A minibinder against PatD, replacement by replacement

We start with a 66-residue minibinder whose two helices, joined by a loop, lie against a largely helical surface of the cyanobacterial heterocyst frequency control protein PatD.

The starting binder: MHPLVRFVRREFRKDADRIRRRFEAARDDFDPDEGRRALRKALREAEADEEFVLRIVRRRIREAEQ

The target: MLSNDRQQRYRELREQLEELRHQGEGDSLEIATLKTGVDRAQQFLQSQVLPVSISGLNSAEESRTQSYHTELHKQLRLLATDVLFLGSARQASTRQQRQAQIRDRLTTLLRYCDILLEEDSRPAE

Computed backbone of the complex, before any changes:
Amino acid sequence: MLSNDRQQRYRELREQLEELRHQGEGDSLEIATLKTGVDRAQQFLQSQVLPVSISGLNSAEESRTQSYHTELHKQLRLLATDVLFLGSARQASTRQQRQAQIRDRLTTLLRYCDILLEEDSRPAE
Amino acid sequence: MHPLVRFVRREFRKDADRIRRRFEAARDDFDPDEGRRALRKALREAEADEEFVLRIVRRRIREAEQ
Repeated sequence: MLSNDRQQRYRELREQLEELRHQGEGDSLEIATLKTGVDRAQQFLQSQVLPVSISGLNSAEESRTQSYHTELHKQLRLLATDVLFLGSARQASTRQQRQAQIRDRLTTLLRYCDILLEEDSRPAE
Repeated sequence: MHPLVRFVRREFRKDADRIRRRFEAARDDFDPDEGRRALRKALREAEADEEFVLRIVRRRIREAEQ
């Protein structure tokens, strides 16, 4: 199963997530900027990634891809919640903990994008 | 119930539970009314996410049965 279109959409999602990771690493973190970027990534996932599952030829590959898509969807929703909690944190130690949670979740999200990209580019055996 | 539908519903239930636990753990960071509204909104958004994914999955199941 091959999809250059699906691969391009994973790369675009990955680029958005990488930008969010960079935004989350600075001491001058802008919460409104993070919120906007997360909203954009959620909209992109829903409109451009999840609906484009095209192939029906290999059920196991489709099930595995659906599992990764579901996990991306869940983690991105949790990321949106992380950003909300960061904006509500009143203590410096809590803010630092929430920033670390955001960084860890973005790392997880990027890993799933990399897995999807690797599986789409793997030659059939 | 189809196993893939069961899987999706289970995963989103886990997600909703995690969201609730995170709001409970952060209770002191919110005014109580703001916290309740934010939790309700987050749960509604997660439910909408689940409905969207289930629509796609159910369509795929119907197509495979043809």

On the binder's first helix, Glu11 pairs with target Lys74, Arg22 pairs with target Asp82, and Phe23 rests on target Leu84 and Phe85. On the second, Glu45 and Asp49 form salt bridges to target Arg77, while Phe52 and Ile56 cover target Leu50.

Every structure and binding effect here is a computational prediction; none is a laboratory measurement. Each mutant carries replacements in the binder and is compared with the best design so far, which we call the template.

1. As for Ala38 to Leu with Arg60 to His, predicted binding ends up about where it was. On the second helix, Ala38 only grazes target Leu84, and leucine finds no steady partner. His60 settles on target Ile54, but binder Glu11 stops packing against target Lys74. We keep the starting design.

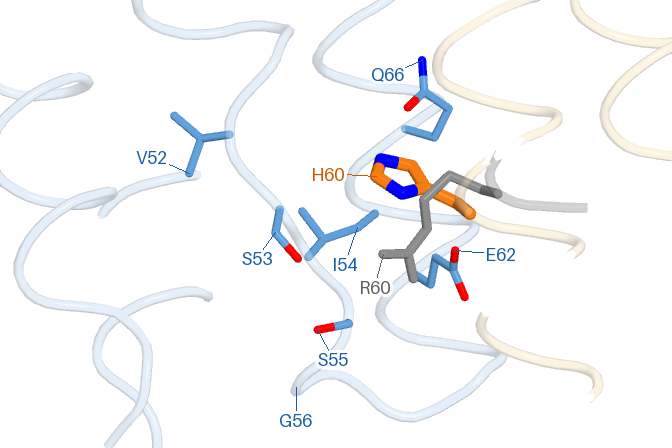
Arg60 to His near target Ile54 and Glu62, with the old side chain gray, the new one orange and target residues blue. The close-ups each come from a single predicted structure, whose polar contacts are dashed; the description keeps to bonds found in a majority of the models.

2. Next we assess Arg18 to Glu with Ala38 to Leu; this mutant is predicted to bind more strongly than the template. On the first helix, Glu18 keeps the contact with target Leu78 and turns a like-charge encounter with target Arg105 into a salt bridge. Leu38 this time rests on target Leu84. Charge matching and added hydrophobic contact may each help, and both replacements go forward.

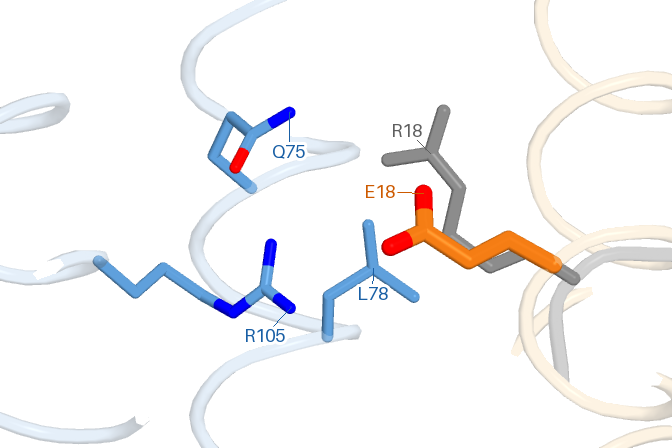
Arg18 to Glu beside target Gln75, Leu78 and Arg105.

3. Arg22 to Met, the prediction says, leaves the binder holding the target far more tightly. Arginine pairs with target Asp82 but also sits near the positive target Arg105. Methionine lies across target Thr81, Asp82 and Phe85, with its backbone hydrogen-bonded to target Arg98. Nearby, binder Asp29 trades its salt bridge to target Arg98 for contacts with target Ala89 and Arg90. Relief of repulsion, perhaps with closer packing, plausibly outweighs the lost ion pairs. Met22 joins the template.

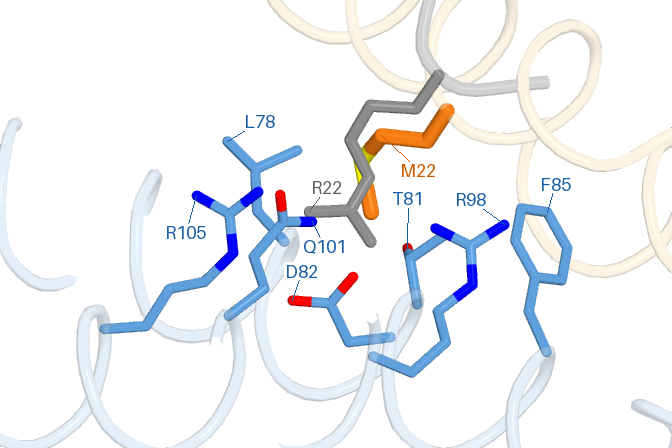
Arg22 to Met among target Thr81, Asp82, Phe85, Arg98 and Arg105.

4. The computed effect of Val53 to Leu is target engagement comparable to the template's. This second-helix side chain shifts from target His73 to Thr70, apparently exchanging one contact for another of similar worth. Valine stays.

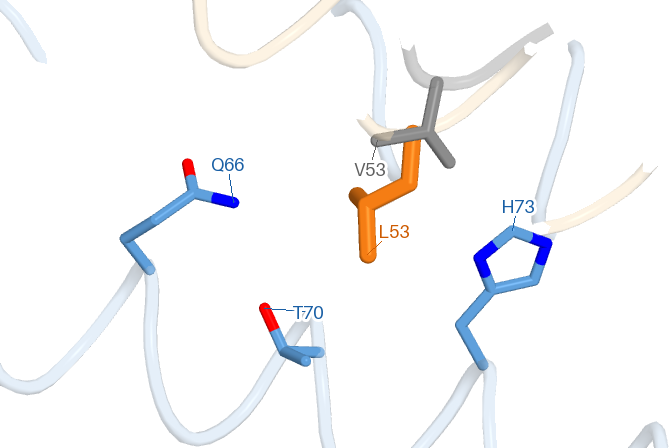
Val53 to Leu near target Gln66, Thr70 and His73.

5. Asp31 to Pro is worth a look, because it impairs predicted binding. In the binder's loop, aspartate only brushes target Arg90, and proline has no lasting contact. Elsewhere, binder Met22 loses target Phe85, Asp29 stops packing against target Gln91, and Arg60 loses its hydrogen bond to target Gln66. Proline restricts the backbone, so it may alter how both helices sit. We keep aspartate.

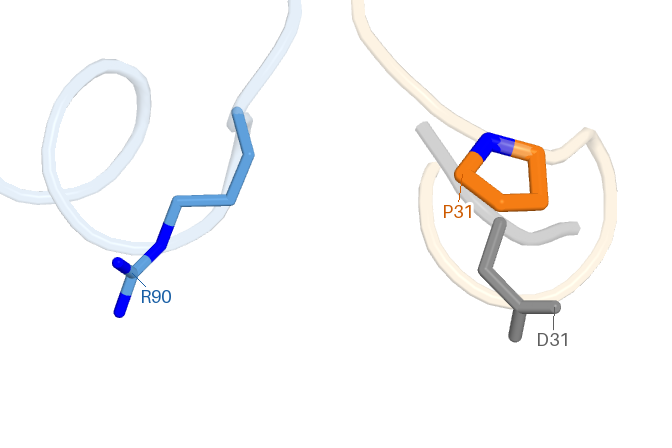
Asp31 to Pro beside target Arg90.

6. Here we examine Leu38 to Gln with Glu45 to Met. Modelled binding is greatly diminished. Gln38 still meets target Leu84 and Phe85, but brings a polar amide to a hydrophobic patch. Met45 gives up the salt bridge to target Arg77 and scarcely reaches target Ala80 and Leu84. Either could be costly, even though binder Asp15 now pairs with that arginine. Neither is kept.

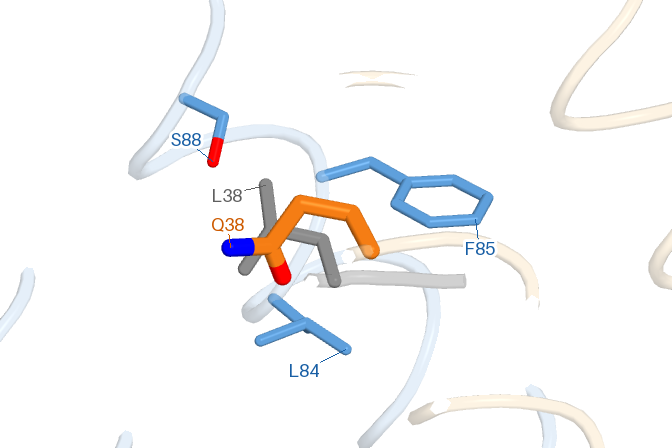
Leu38 to Gln near target Leu84, Phe85 and Ser88.

7. As for Asp15 to Gly with Ala26 to Thr, the binder ends up with better predicted binding. Both sit on the first helix. Glycine largely lets go of target Lys74. Where alanine hardly reaches, threonine rests on target Thr94 and hydrogen-bonds to target Arg98. Its methyl and hydroxyl groups seem suited to that partly polar spot, though we cannot separate the two replacements. Both enter the template.

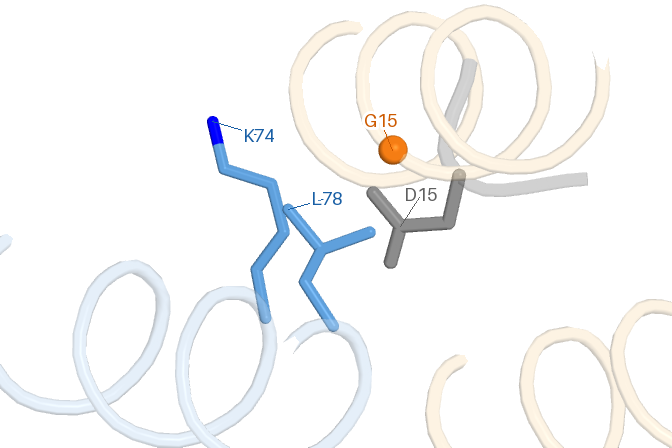
Asp15 to Gly beside target Lys74 and Leu78.

8. We now assess Phe7 to Tyr with Ala42 to His; the mutant is expected to bind less strongly than the template. Tyr7 retains target Ser67 and Thr70. His42 reaches target Thr81 and Leu84, which alanine only skims, and hydrogen-bonds to the threonine. However, binder Ile19, Met22 and Thr26 each lose contact at some point, suggesting that the added bulk nudges the first helix away. The template stands.

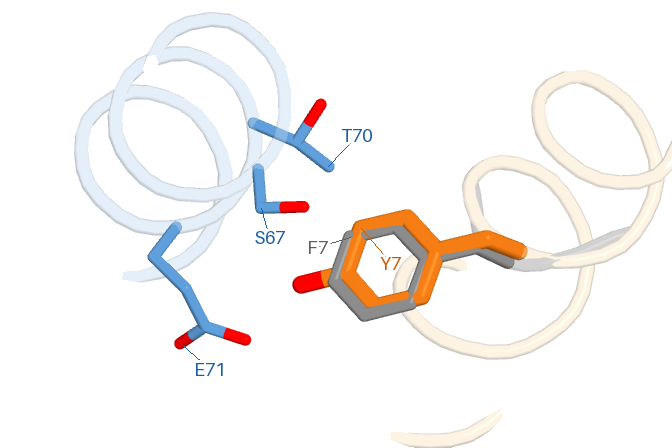
Phe7 to Tyr near target Ser67, Thr70 and Glu71.

9. Phe52 to Tyr with Arg60 to Gln is expected to leave the binder holding on about as tightly. Tyr52 keeps its packing and adds a hydrogen bond to the backbone of target Gln46. Gln60 retains target Gln66, but loses arginine's hold on target Ile54 and the backbone of Leu50 and Val52. Gains and losses may cancel, and we adopt neither.

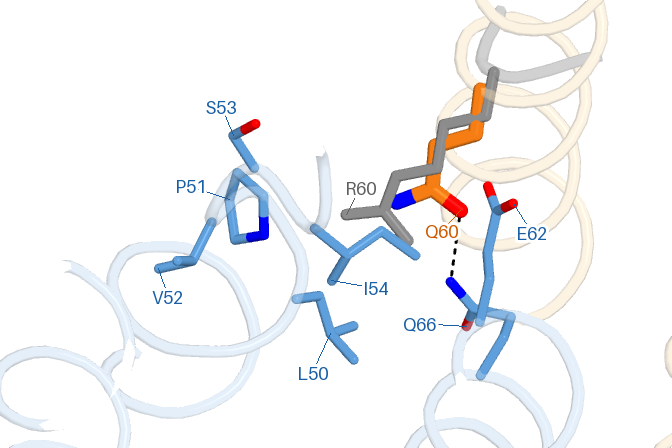
Arg60 to Gln near target Leu50, Val52, Ile54 and Gln66.

10. With Phe23 to Tyr and Asp29 to Ser, computed engagement is comparable to the template's. Either ring at position 23 lies on target Phe85. Serine, like aspartate, hydrogen-bonds to the backbone of target Arg90 and Gln91, so a small polar group may be enough here, charged or not. The template is unchanged.

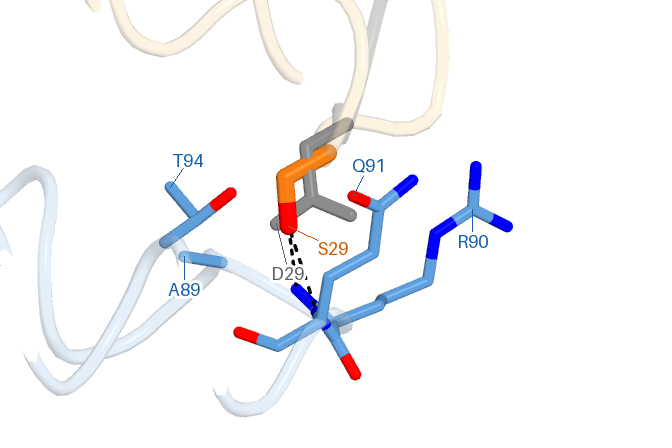
Asp29 to Ser beside target Ala89, Arg90, Gln91 and Thr94.

11. Val8 to Ser with Thr26 to Leu deserves a look, because it hardly moves predicted binding. Ser8 hydrogen-bonds to target Thr70, which valine only grazes. Leu26 spreads over target Phe85, Thr94 and Arg98, but the hydrogen bonds from binder positions 22 and 26 to that arginine disappear. Packing seems to substitute for polar contact, and neither replacement goes forward.

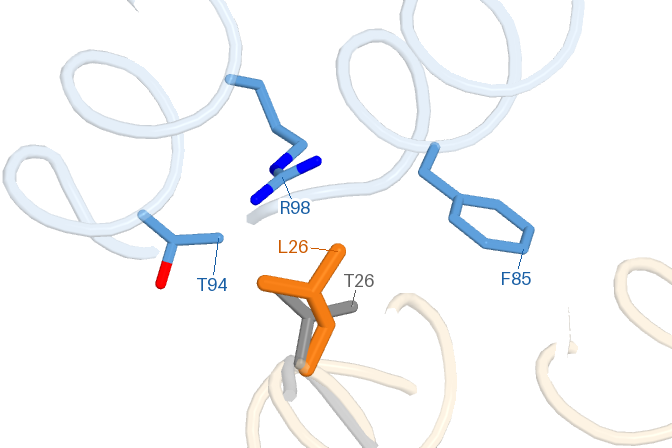
Thr26 to Leu among target Phe85, Thr94 and Arg98.

12. Here we examine Phe23 to Tyr with Ala46 to Arg. Predicted binding is essentially unaffected. Tyr23 again preserves the contact with target Phe85. Arg46 lies against target Arg77, which alanine scarcely meets, and their like charges may offset the extra packing. We keep the template.

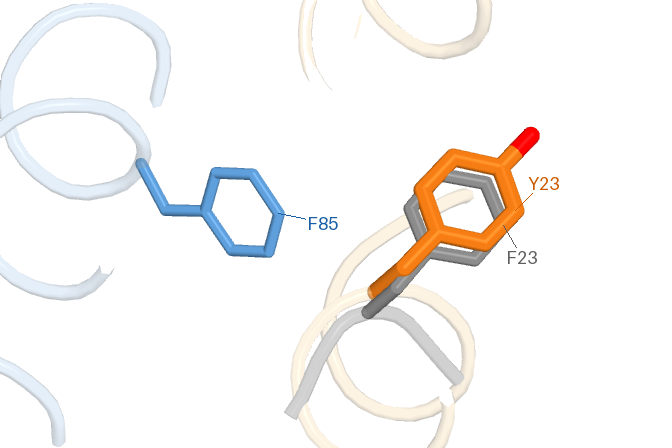
Phe23 to Tyr beside target Phe85.

13. As for Phe7 to Asn with Ile19 to Phe, modelled binding ends up worse. Asn7 surrenders the ring's packing against target Ser67 and Thr70. Phe19 keeps isoleucine's partners, target Leu78 and Thr81, and also reaches target Arg77. The cost could be lost surface at position 7 or crowding at position 19, in the middle of the interface. Both are set aside.

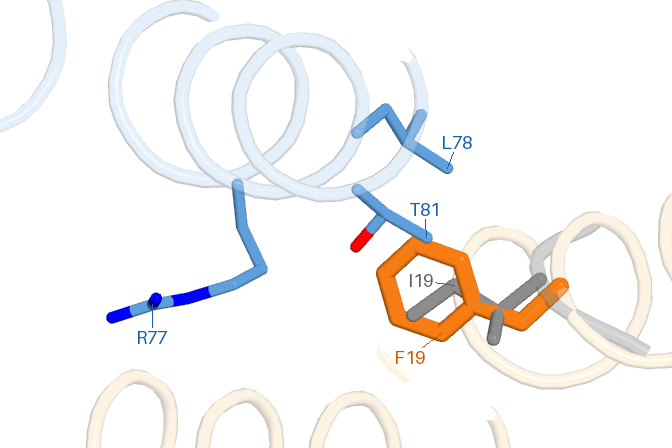
Ile19 to Phe near target Arg77, Leu78 and Thr81.

14. Now we assess Phe7 to Thr alone; the mutant is predicted to bind about as strongly as the template. Threonine lets go of target Ser67 and Thr70, so the ring appears dispensable. That points toward Phe19 as the previous mutant's problem, although asparagine and threonine need not behave alike. Phe7 stays.

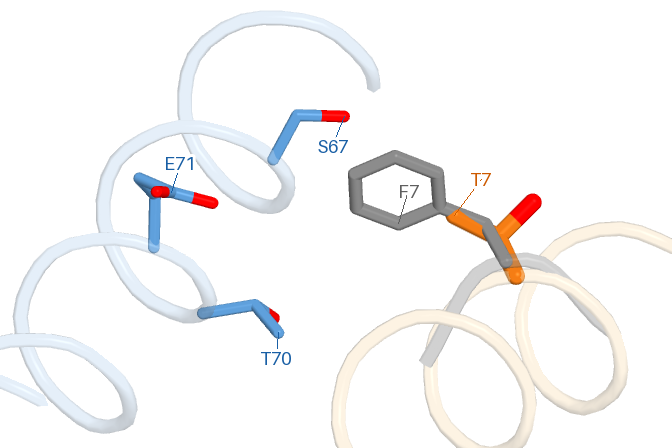
Phe7 to Thr near target Ser67, Thr70 and Glu71.

15. Asp49 to Glu is expected to leave the binder holding the target less tightly. The salt bridge to target Arg77 survives, but hydrogen bonds to target Gln46 and His73 give way to bonding with target Gln42. Since the charge is the same, the extra methylene probably carries the carboxylate past its best position. We retain aspartate.

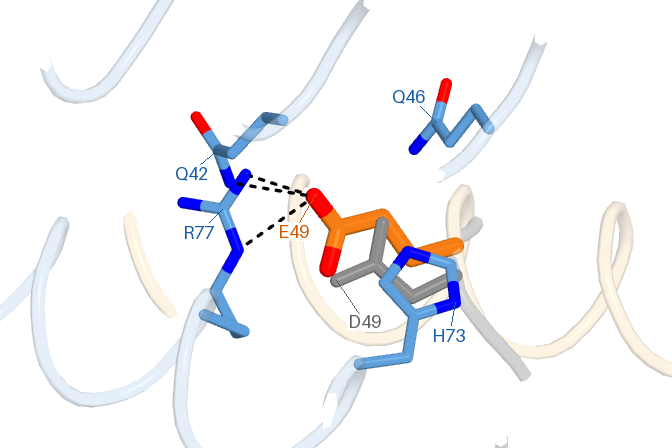
Asp49 to Glu among target Gln42, Gln46, His73 and Arg77.

16. With Glu34 to Tyr and Ala46 to His, computed engagement is sharply reduced relative to the template. Tyr34 hydrogen-bonds to target Ser88, which glutamate only brushes. His46 merely skims target Lys74 and Arg77, while binder Phe12 comes away from target His73. These contacts do not readily explain so large a drop. Neither replacement is kept.

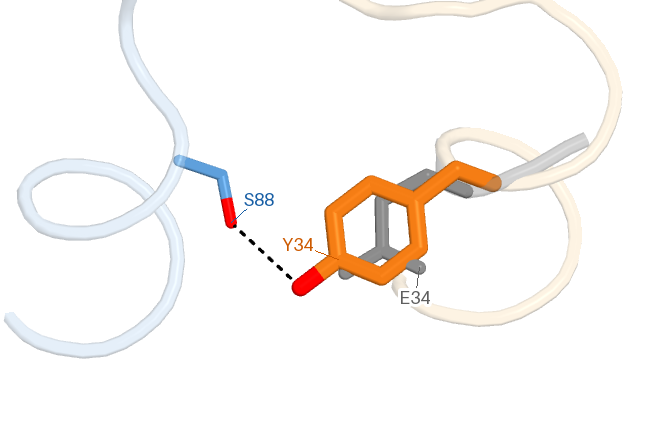
Glu34 to Tyr beside target Ser88.

17. Glu34 to Thr with Ala46 to Trp is worth a look, because it severely impairs predicted binding. Position 34 remains marginal at target Ser88. Trp46 presses against target Lys74, Arg77 and Leu78, while binder Phe12 loses target Thr70 and His73. A rigid ring at 46 may displace Phe12 where flexible arginine does not, but both ring mutants also remove Glu34, so the cause stays open. The template stands.

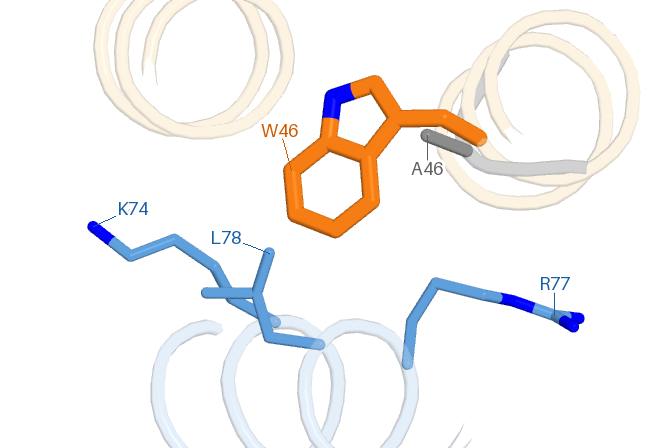
Ala46 to Trp near target Lys74, Arg77 and Leu78.

18. Here we examine Ile56 to Gln with Arg60 to Tyr. Modelled binding is little changed. Gln56 loosens the contact with target Leu50, and Tyr60 trades arginine's hydrogen bonds for packing against target Glu62. This end of the second helix seems tolerant, and we leave it as it is.

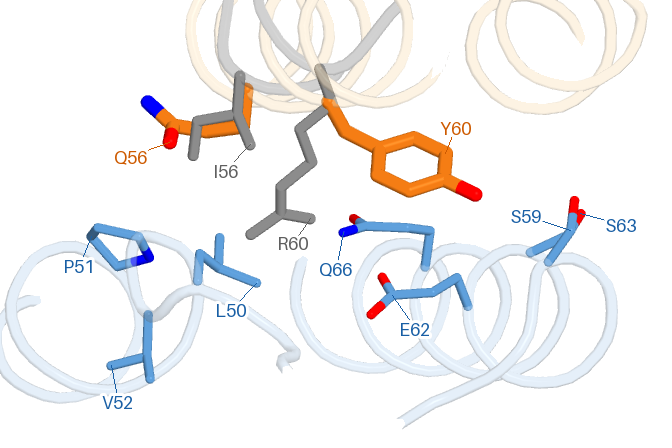
Arg60 to Tyr and Ile56 to Gln near target Leu50, Pro51, Glu62 and Gln66.

19. As for Met22 to Glu with Ala46 to Ile, predicted binding ends up about the same. Glu22 gives up methionine's packing and sits near the negative target Asp82, but gains a salt bridge to target Arg98 and a hydrogen bond to target Gln101. Ile46 adds packing against target Arg77. This suggests that the earlier gain at position 22 owes much to removing arginine. The template is retained.

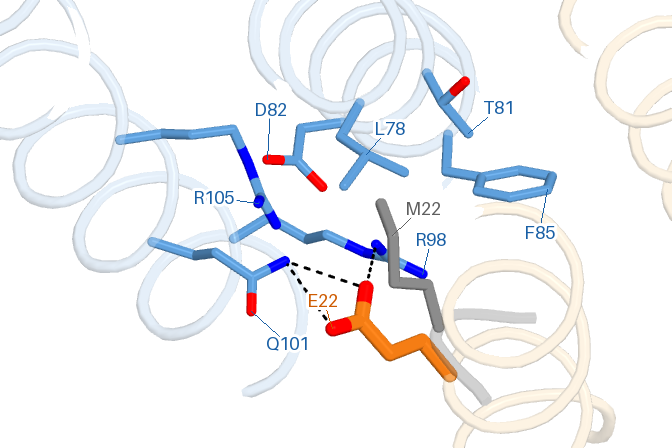
Met22 to Glu among target Asp82, Phe85, Arg98, Gln101 and Arg105.

The best design overall is mutant 7, which carries Asp15 to Gly, Arg18 to Glu, Arg22 to Met, Ala26 to Thr and Ala38 to Leu. It is predicted to bind far better than the starting design, and its interface is modelled with confidence.

Its sequence: MHPLVRFVRREFRKGADEIRRMFEATRDDFDPDEGRRLLRKALREAEADEEFVLRIVRRRIREAEQ

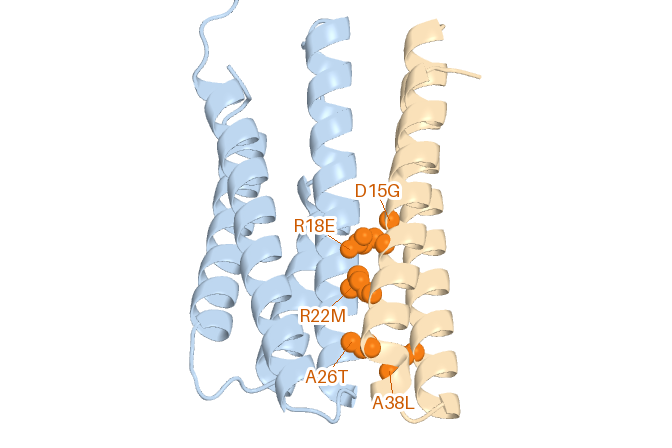
The final complex, with the target pale blue, the binder pale orange and side chains that differ from the start as orange spheres.

So what does PatD want from a binder? Most clearly, the predictions favor keeping positive charge away from target Arg98 and Arg105. Methionine serves at binder position 22, and glutamate appears acceptable there too. On the evidence of paired replacements, they also favor Glu18 near target Arg105, Leu38 on target Leu84 and Phe85, and Thr26 against target Thr94 and Arg98, accompanied by Gly15. The favored designs keep an aromatic ring at binder position 23, a small polar residue at 29, and acids at 45 and 49 facing target Arg77, with the shorter aspartate preferred at 49.

Binder positions 7, 53, 56 and 60 look more forgiving. The predictions argue against proline at 31 and against combining a polar residue at 38 with loss of the acid at 45. More tentatively, since each comes with another replacement, they disfavor rings at 19, 42 and 46, where added contact accompanies weaker computed binding.